Researcher: The target is a DUF1488 domain-containing protein from Rhodopseudomonas, possibly just one domain of it, and the binder is a nanobody.

Target sequence: MALTSGKFRSYDCDRSVVLFSMMDDDTEIDCAVSTTAMDALEGAARTPANQREPQFMRLRASIEALAAQKFLKSELEGHPAGIILRSIDVRK

Starting nanobody: QVQLVESGGGLVQPRGSLRLSCAASGFTFSINSMSWYRQAPGKEREMVSTIRFFIGETNYSDSVKGRFTISRDNAKNTVYLHMNSLKPEDTAVYYCNAKTNSDSPWGQGTQVTVSS

Here is the predicted structure of the unmutated complex.
């Protein structure tokens, strides 16, 4: 099943993560992408905290494609089940 | 709402190796970091190693640097402590801890005994 775009939710500075969602039909799937994964995606060495939301927005298509790949492989985490993208996921 | 279960403790010879596991369940999106602590009889509990949940940044106490490695399974909410070159002074109960948005749950502890 292909996931479609959901919503940007927030940048969580304390956890160094951007939270967003994707849709599996009518079901909203919780997603997260680490700041280190986003830096790896665009080859950034360091990104200021106030640039994390703009960074997500310019990388969104790539991030969502990676999340969809993990969904197809059933690589979900937590309860309720969600998708987490980390640096290792970008290098593949 | 996060629960932690440790496993992998036991009796091991000096210079031996052992791998501890800490499986996290529940709403793991709330986790900031997961850590290993240890407490030997008659001593205060001390931090051994920490890993940031989302970015994977690791830290080690000086007493274990170069001998212990903390890692995480990409497909599971499980953190490992791979212990090499074990010494009698590593004998302790090892505890897993998670720092979340709202609390800092602990596991039950697993005994590691290094004896000649």
């Amino acid at each position: 099943m292909a996931l479609t775009s959901g919503k940007f939710r927030s940048y969580d500075c304390d956890r160094s993560v951007v939270l967003f969602s994707m849709m599996d039909d009518d079901t909203e799937i919780d997603c997260a992408v680490s700041t280190t994964a986003m830096d790896a995606l665009e080859g950034a060495a360091r990104t200021p905290a106030n640039q994390r939301e703009p960074q997500f927005m310019r990388l969104r298509a790539s991030i969502e494609a990676l999340a969809a790949q993990k969904f197809l492989k059933s690589e979900l985490e937590g309860h309720p089940a969600g998708i987490i993208l980390r640096s290792i996921d970008v290098r593949k | 709402q996060v629960q932690l279960v440790e496993s992998g403790g036991g009796l091991v010879q000096p210079r031996g190796s052992l791998r501890l596991s800490c499986a996290a369940s529940g709403f793991t999106f709330s986790i900031n970091s997961m850590s290993w602590y240890r407490q030997a009889p008659g001593k205060e509990r001390e931090m051994v190693s920490t890993i940031r949940f989302f970015i994977g940044e690791t830290n080690y106490s000086d007493s274990v640097k170069g001998r212990f490695t903390i890692s995480r399974d990409n497909a599971k909410n499980t953190v490992y402590l791979h212990m090499n070159s074990l010494k009698p002074e590593d004998t302790a109960v090892y505890y897993c801890n998670a720092k979340t948005n709202s609390d800092s749950p602990w596991g039950q502890g697993t005994q590691v005994t290094v004896s000649s």

Where does it sit?

Modeller: On a patch of strands that includes the target's V17, A32 and I84, bordered by D14, R15, R86 and the loop around H79. The binder approaches mainly through CDR1 and CDR2. Numbering is sequential along each chain, with no antibody scheme. All structures and binding outcomes here are predicted, not measured. Each candidate is compared with the reference, the best design so far.

Researcher: The binder's S30, in CDR1, only grazes the target's R15. Is S30D likely to make the binder stickier?

Modeller: No, likely far less sticky, with no reliable pose. Aspartate might seem a natural partner for arginine, but the loop may need serine for its shape.

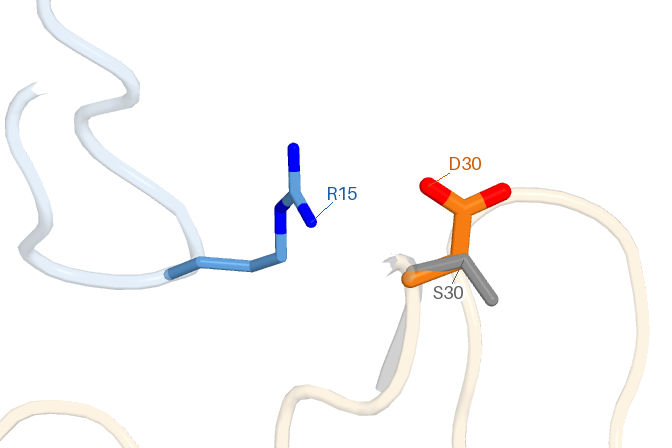
S30D laid onto the reference pose near R15, with the old side chain gray, the new one orange and target residues blue. Here and below, any dashes link polar atoms that lie close in one sampled model; only those that persist from model to model count as bonds in the text.

Researcher: In CDR2, F54 rests against the target's R15, V17, A32 and I84. Does the F54L variant show enhanced affinity?

Modeller: No, predicted affinity is greatly diminished, and the complex is uncertain. Leucine is hydrophobic too, but probably cannot cover this patch as a broad, flat ring does.

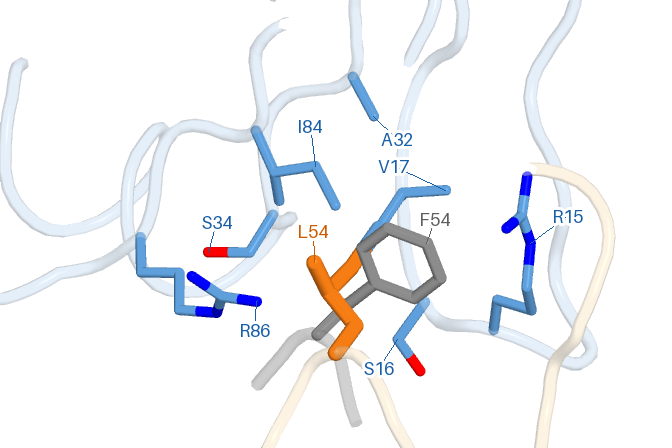
F54L beside the target's R15, V17, A32 and I84.

Researcher: F29 in CDR1 lies against the target's D30, C31, A32, G82 and I84, and its backbone hydrogen-bonds to R15. Verdict on F29Y?

Modeller: Predicted to be highly detrimental, with no trustworthy placement. Tyrosine adds only a hydroxyl, which may find neither room nor a partner at the ring's tip.

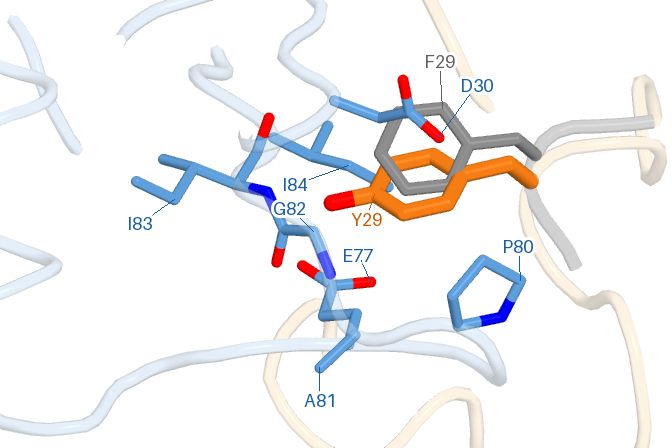
F29Y laid onto the reference pose near the target's D30, G82 and I84.

Researcher: G26 in CDR1 makes a backbone-to-backbone hydrogen bond with the target's H79. Does G26K help or hurt?

Modeller: It is expected to hurt badly, and no convincing pose emerges. Glycine allows backbone angles that lysine disfavors, so the loop may be distorted.

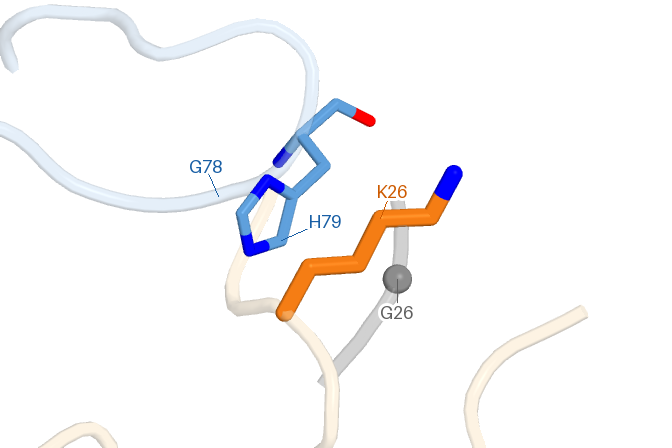
G26K laid onto the reference pose near the target's G78 and H79.

Researcher: I31 in CDR1 just brushes the target's R15. Does binding get worse or better with I31V?

Modeller: Much worse, most likely, with no dependable docking. So faint a contact doesn't explain that. Isoleucine may instead support the binder's own loop.

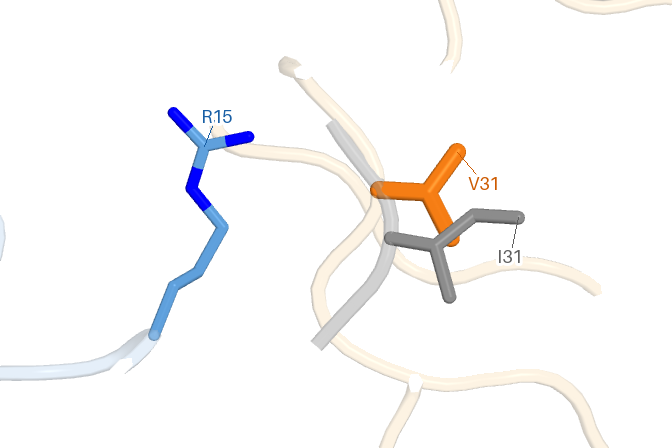
I31V beside the target's R15.

Researcher: Back to F29, with its ring against the target's D30 to A32, G82 and I84. Weaker or stronger with F29S?

Modeller: Far weaker in the prediction, and the binder finds no settled position. Small, polar serine presumably leaves the ring's space empty.

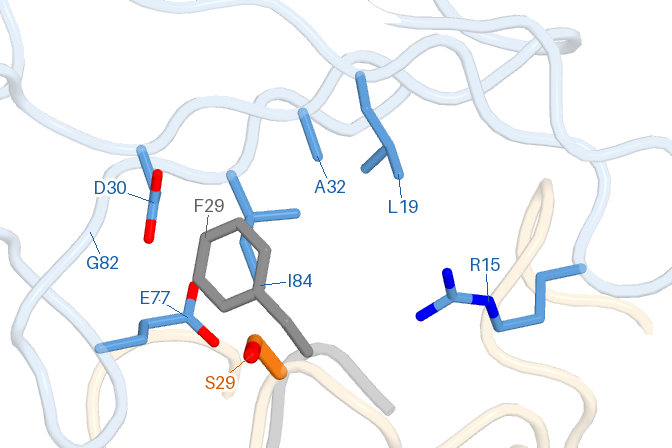
F29S laid onto the reference pose near the target's D30, A32, G82 and I84.

Researcher: R52 in CDR2 hydrogen-bonds to the target's S16 and the backbone of D14. Is R52G likely to make the binder stickier?

Modeller: No, likely much less sticky, with no credible pose. Glycine has no side chain to supply those bonds, and it may also loosen CDR2.

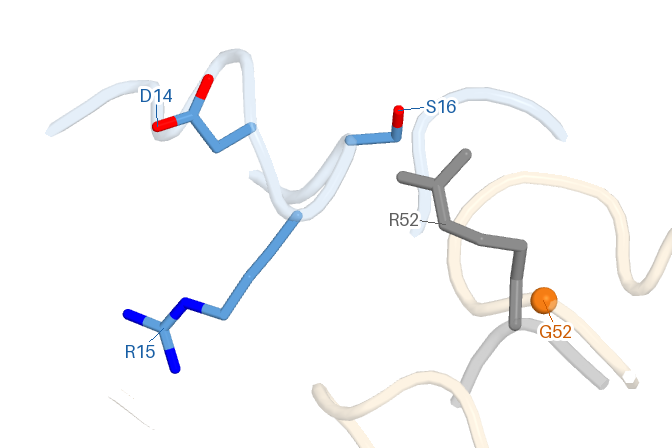
R52G laid onto the reference pose near the target's D14, R15 and S16.

Researcher: Does F29W, replacing that ring against the target's D30 to A32, G82 and I84, show enhanced affinity?

Modeller: Yes, predicted affinity is enhanced, and this becomes the reference. W29 keeps the old contacts, reaches the target's L19, G78 and H79, and hydrogen-bonds to the backbone of P80. The binder's T28 takes over from G26 in bonding to the H79 backbone, and the F54 backbone gains a bond to the target's R86. Indole probably fills the space better, with an NH placed to donate where tyrosine's hydroxyl may not be.

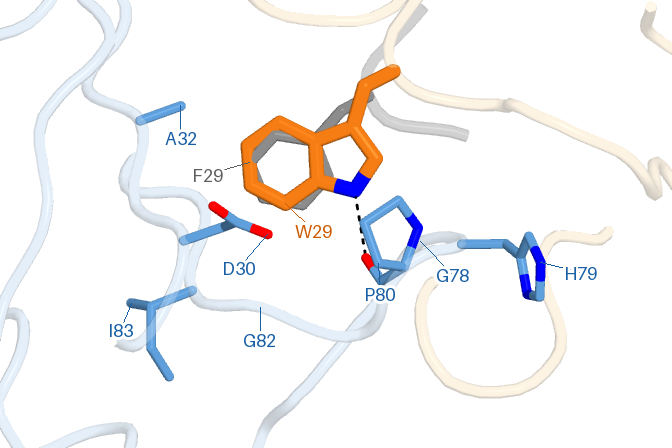
F29W among the target's D30, A32, G78, H79, P80 and G82.

Researcher: F54 now has that backbone bond to R86, besides touching the target's R15, V17, A32 and I84. Verdict on F54I?

Modeller: Strongly detrimental, by prediction, leaving the pose unresolved. Isoleucine fares like leucine, which suggests this patch needs the ring's shape as well as its hydrophobicity.

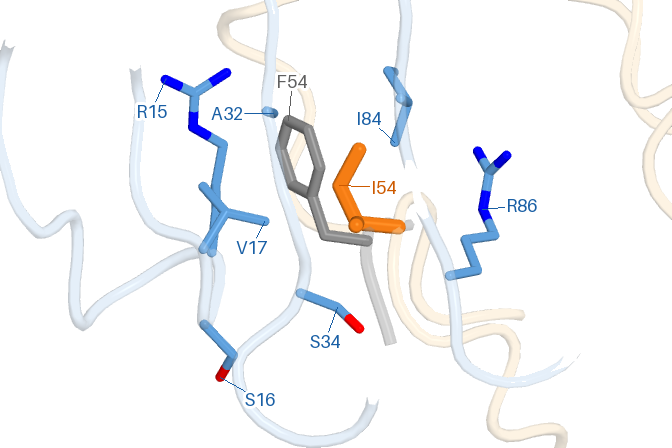
F54I beside the target's R15, V17, A32, I84 and R86.

Researcher: W29 spans the target's strands and loop, bonding to R15 and P80. Does W29L help or hurt?

Modeller: It hurts greatly in the model, with no reliable complex. Leucine is probably too small to bridge that span, and its side chain cannot bond to P80.

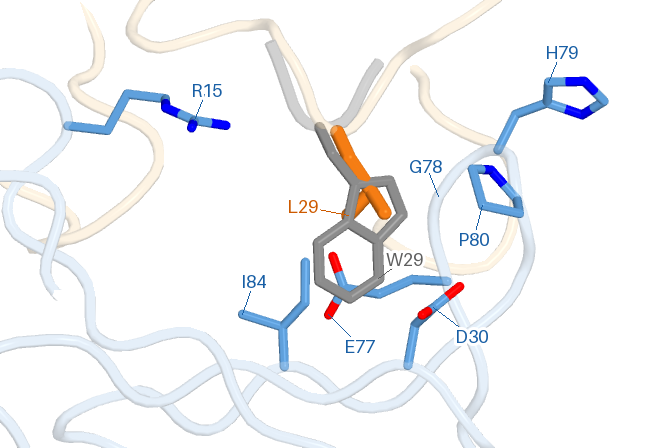
W29L laid onto the reference pose near the target's D30, H79, P80 and I84.

Researcher: I31 still has only a glancing contact with the target's R15. Does binding get worse or better with I31Y?

Modeller: Far worse, most likely, and the placement is uncertain. Again the contacts offer no explanation, though both a smaller and a larger residue could upset the loop's packing.

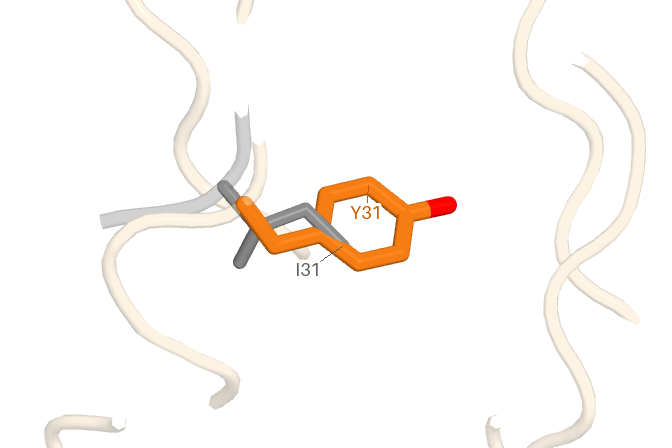
I31Y laid onto the reference pose, with no target residue close enough to draw.

Researcher: S30 likewise hardly meets the target's R15. Weaker or stronger with S30P?

Modeller: Predicted to be much weaker, with no convincing pose. Proline restricts the backbone right beside W29. Like the aspartate result, this could reflect a sensitive loop shape.

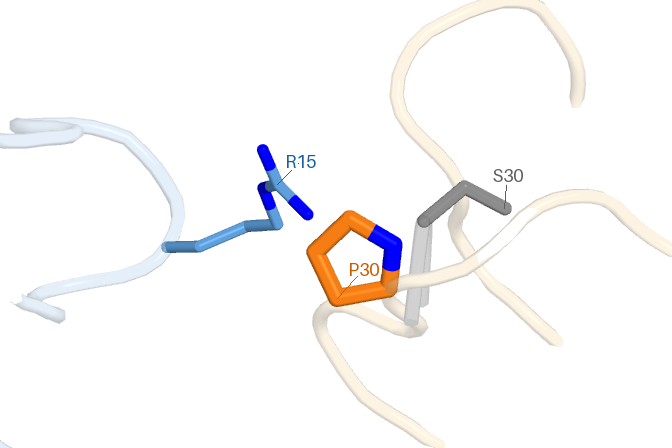
S30P laid onto the reference pose near the target's R15.

Researcher: N32 in CDR1 hydrogen-bonds to the backbone of the target's D14. Is N32P likely to make the binder stickier?

Modeller: No, likely far less sticky, and no clear arrangement appears. Proline cannot donate that bond and may bend the loop too.

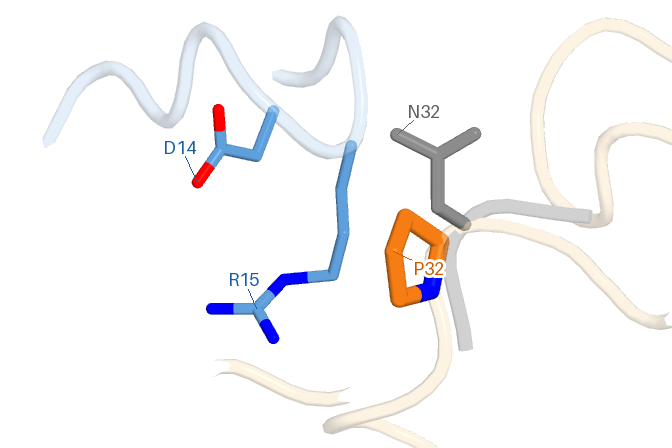
N32P beside the target's D14 and R15.

Researcher: N101 in CDR3 has no consistent contact with the target. Does N101V show enhanced affinity?

Modeller: Yes, enhanced according to the prediction, so the reference now carries F29W+N101V. V101 settles against the target's R15. Arginine has a nonpolar stem beneath its charged tip, which plausibly suits valine better than polar asparagine.

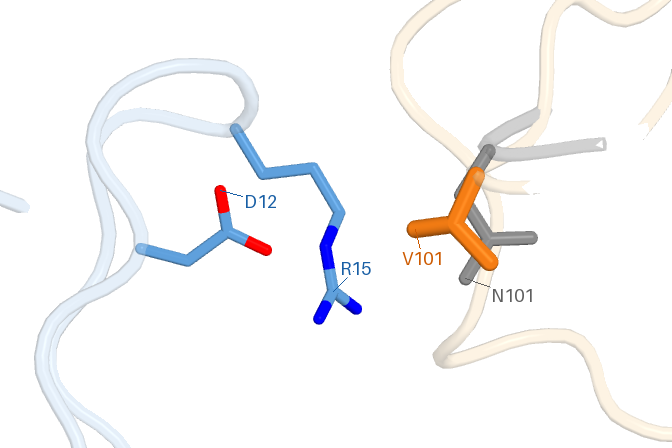
N101V beside the target's D12 and R15.

Researcher: F53 in CDR2 leans on the target's I84, and its backbone hydrogen-bonds to R86. Verdict on F53I?

Modeller: Predicted to be very detrimental, although a pose remains. I53 keeps the backbone bond but loses I84, and the binder's I55 loses its contact with the target's T36. The shorter, branched side chain may fall short of I84 and let the loop shift.

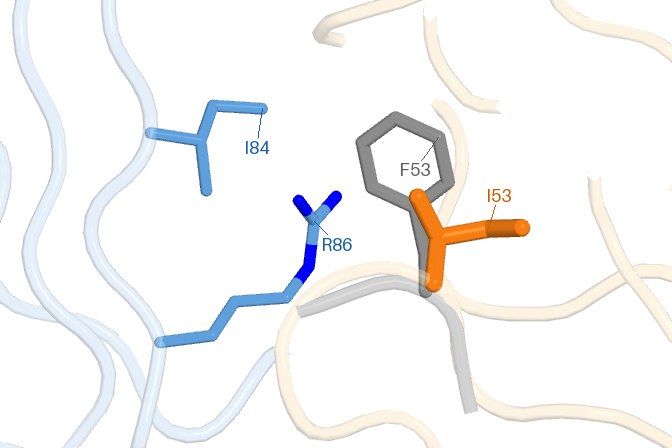
F53I beside the target's I84 and R86.

Researcher: F27 in CDR1 sits against the target's P80. Does F27N help or hurt?

Modeller: It is expected to hurt severely, with no trustworthy pose. Aromatic rings stack well on proline, and asparagine probably offers too little nonpolar surface to substitute.

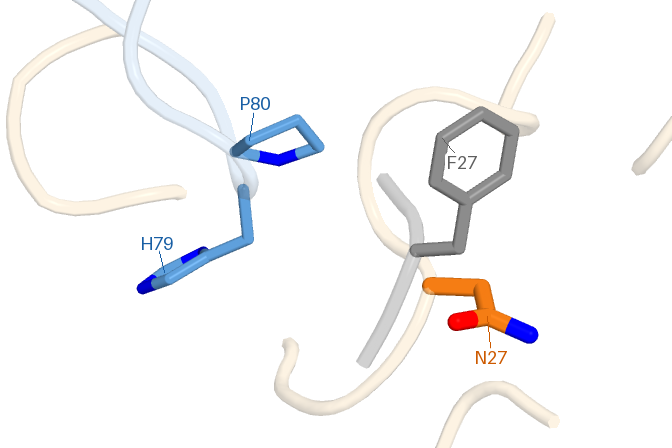
F27N laid onto the reference pose near the target's H79 and P80.

Researcher: Take I31 again, at the fringe of the target's R15. Does binding get worse or better with I31W?

Modeller: Much worse, most likely, without a dependable complex. Valine, tyrosine and tryptophan all lose, so isoleucine's particular shape seems to matter, for reasons its target contact doesn't reveal.

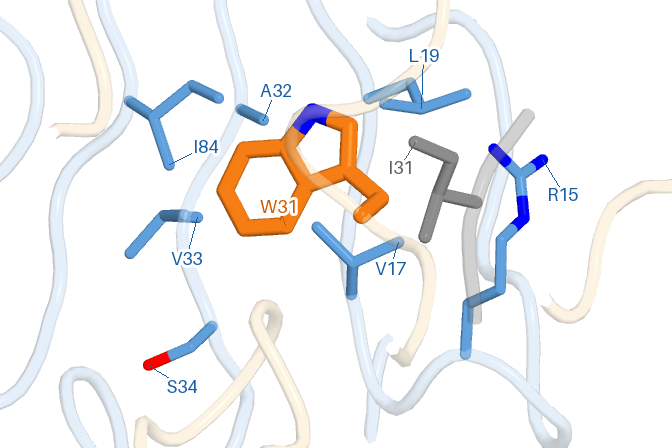
I31W laid onto the reference pose near the target's R15, V17, A32 and I84.

Researcher: W29 lies against the target's L19, D30 to A32, G78, H79, G82 and I84, and bonds to R15 and P80. Weaker or stronger with W29Q?

Modeller: Far weaker, as modelled, with no settled pose. Glutamine can donate a hydrogen bond but lacks indole's broad face, so a donor alone is apparently not enough.

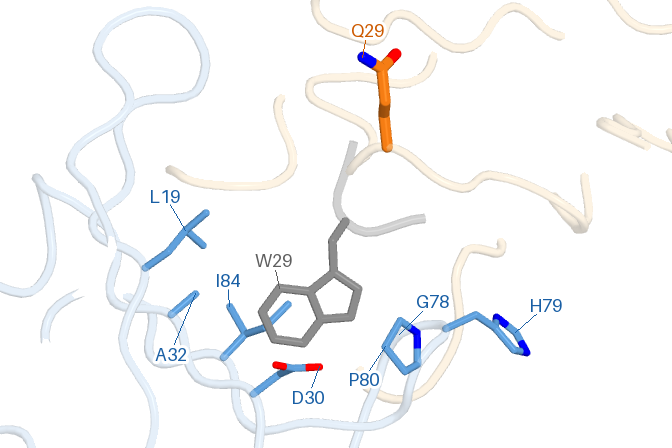
W29Q laid onto the reference pose near the target's L19, D30, H79 and P80.

Researcher: Which design is best overall?

Modeller: The one with F29W+N101V. It is predicted to bind far better than the start, though confidence in its interface is only moderate.

Its sequence: QVQLVESGGGLVQPRGSLRLSCAASGFTWSINSMSWYRQAPGKEREMVSTIRFFIGETNYSDSVKGRFTISRDNAKNTVYLHMNSLKPEDTAVYYCNAKTVSDSPWGQGTQVTVSS

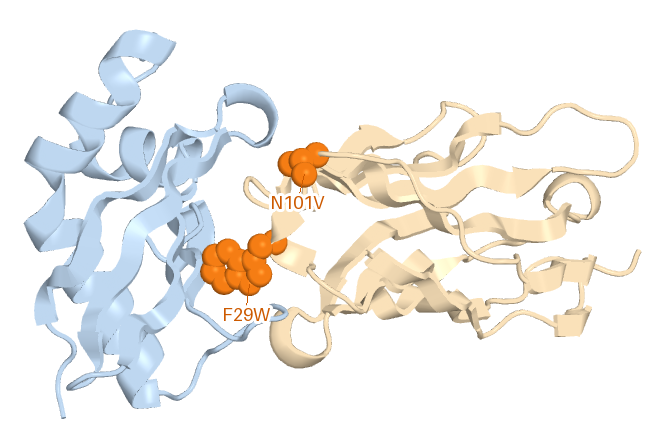
The final complex, with the target pale blue, the binder pale orange and the changed side chains as orange spheres.

Researcher: What does this target want from a binder?

Modeller: The predictions favor aromatic packing bordered by hydrogen bonds. At binder position 29 they favor tryptophan, which bridges the target's strands and loop and bonds to P80. They favor phenylalanine at 27 against P80, at 53 against I84, and at 54 over R15, V17, A32 and I84. Around these, the binder's N32 and R52 supply hydrogen bonds to the target's D14 backbone, T28 bonds to H79, and a small hydrophobic valine at 101 rests on R15.

They disfavor trading those rings for aliphatic or polar side chains, placing tyrosine at 29, removing the donors at 32 and 52, or putting lysine in place of G26. They also favor leaving the binder's S30 and I31 alone: both scarcely touch the target, yet every replacement tried there is predicted to weaken binding sharply.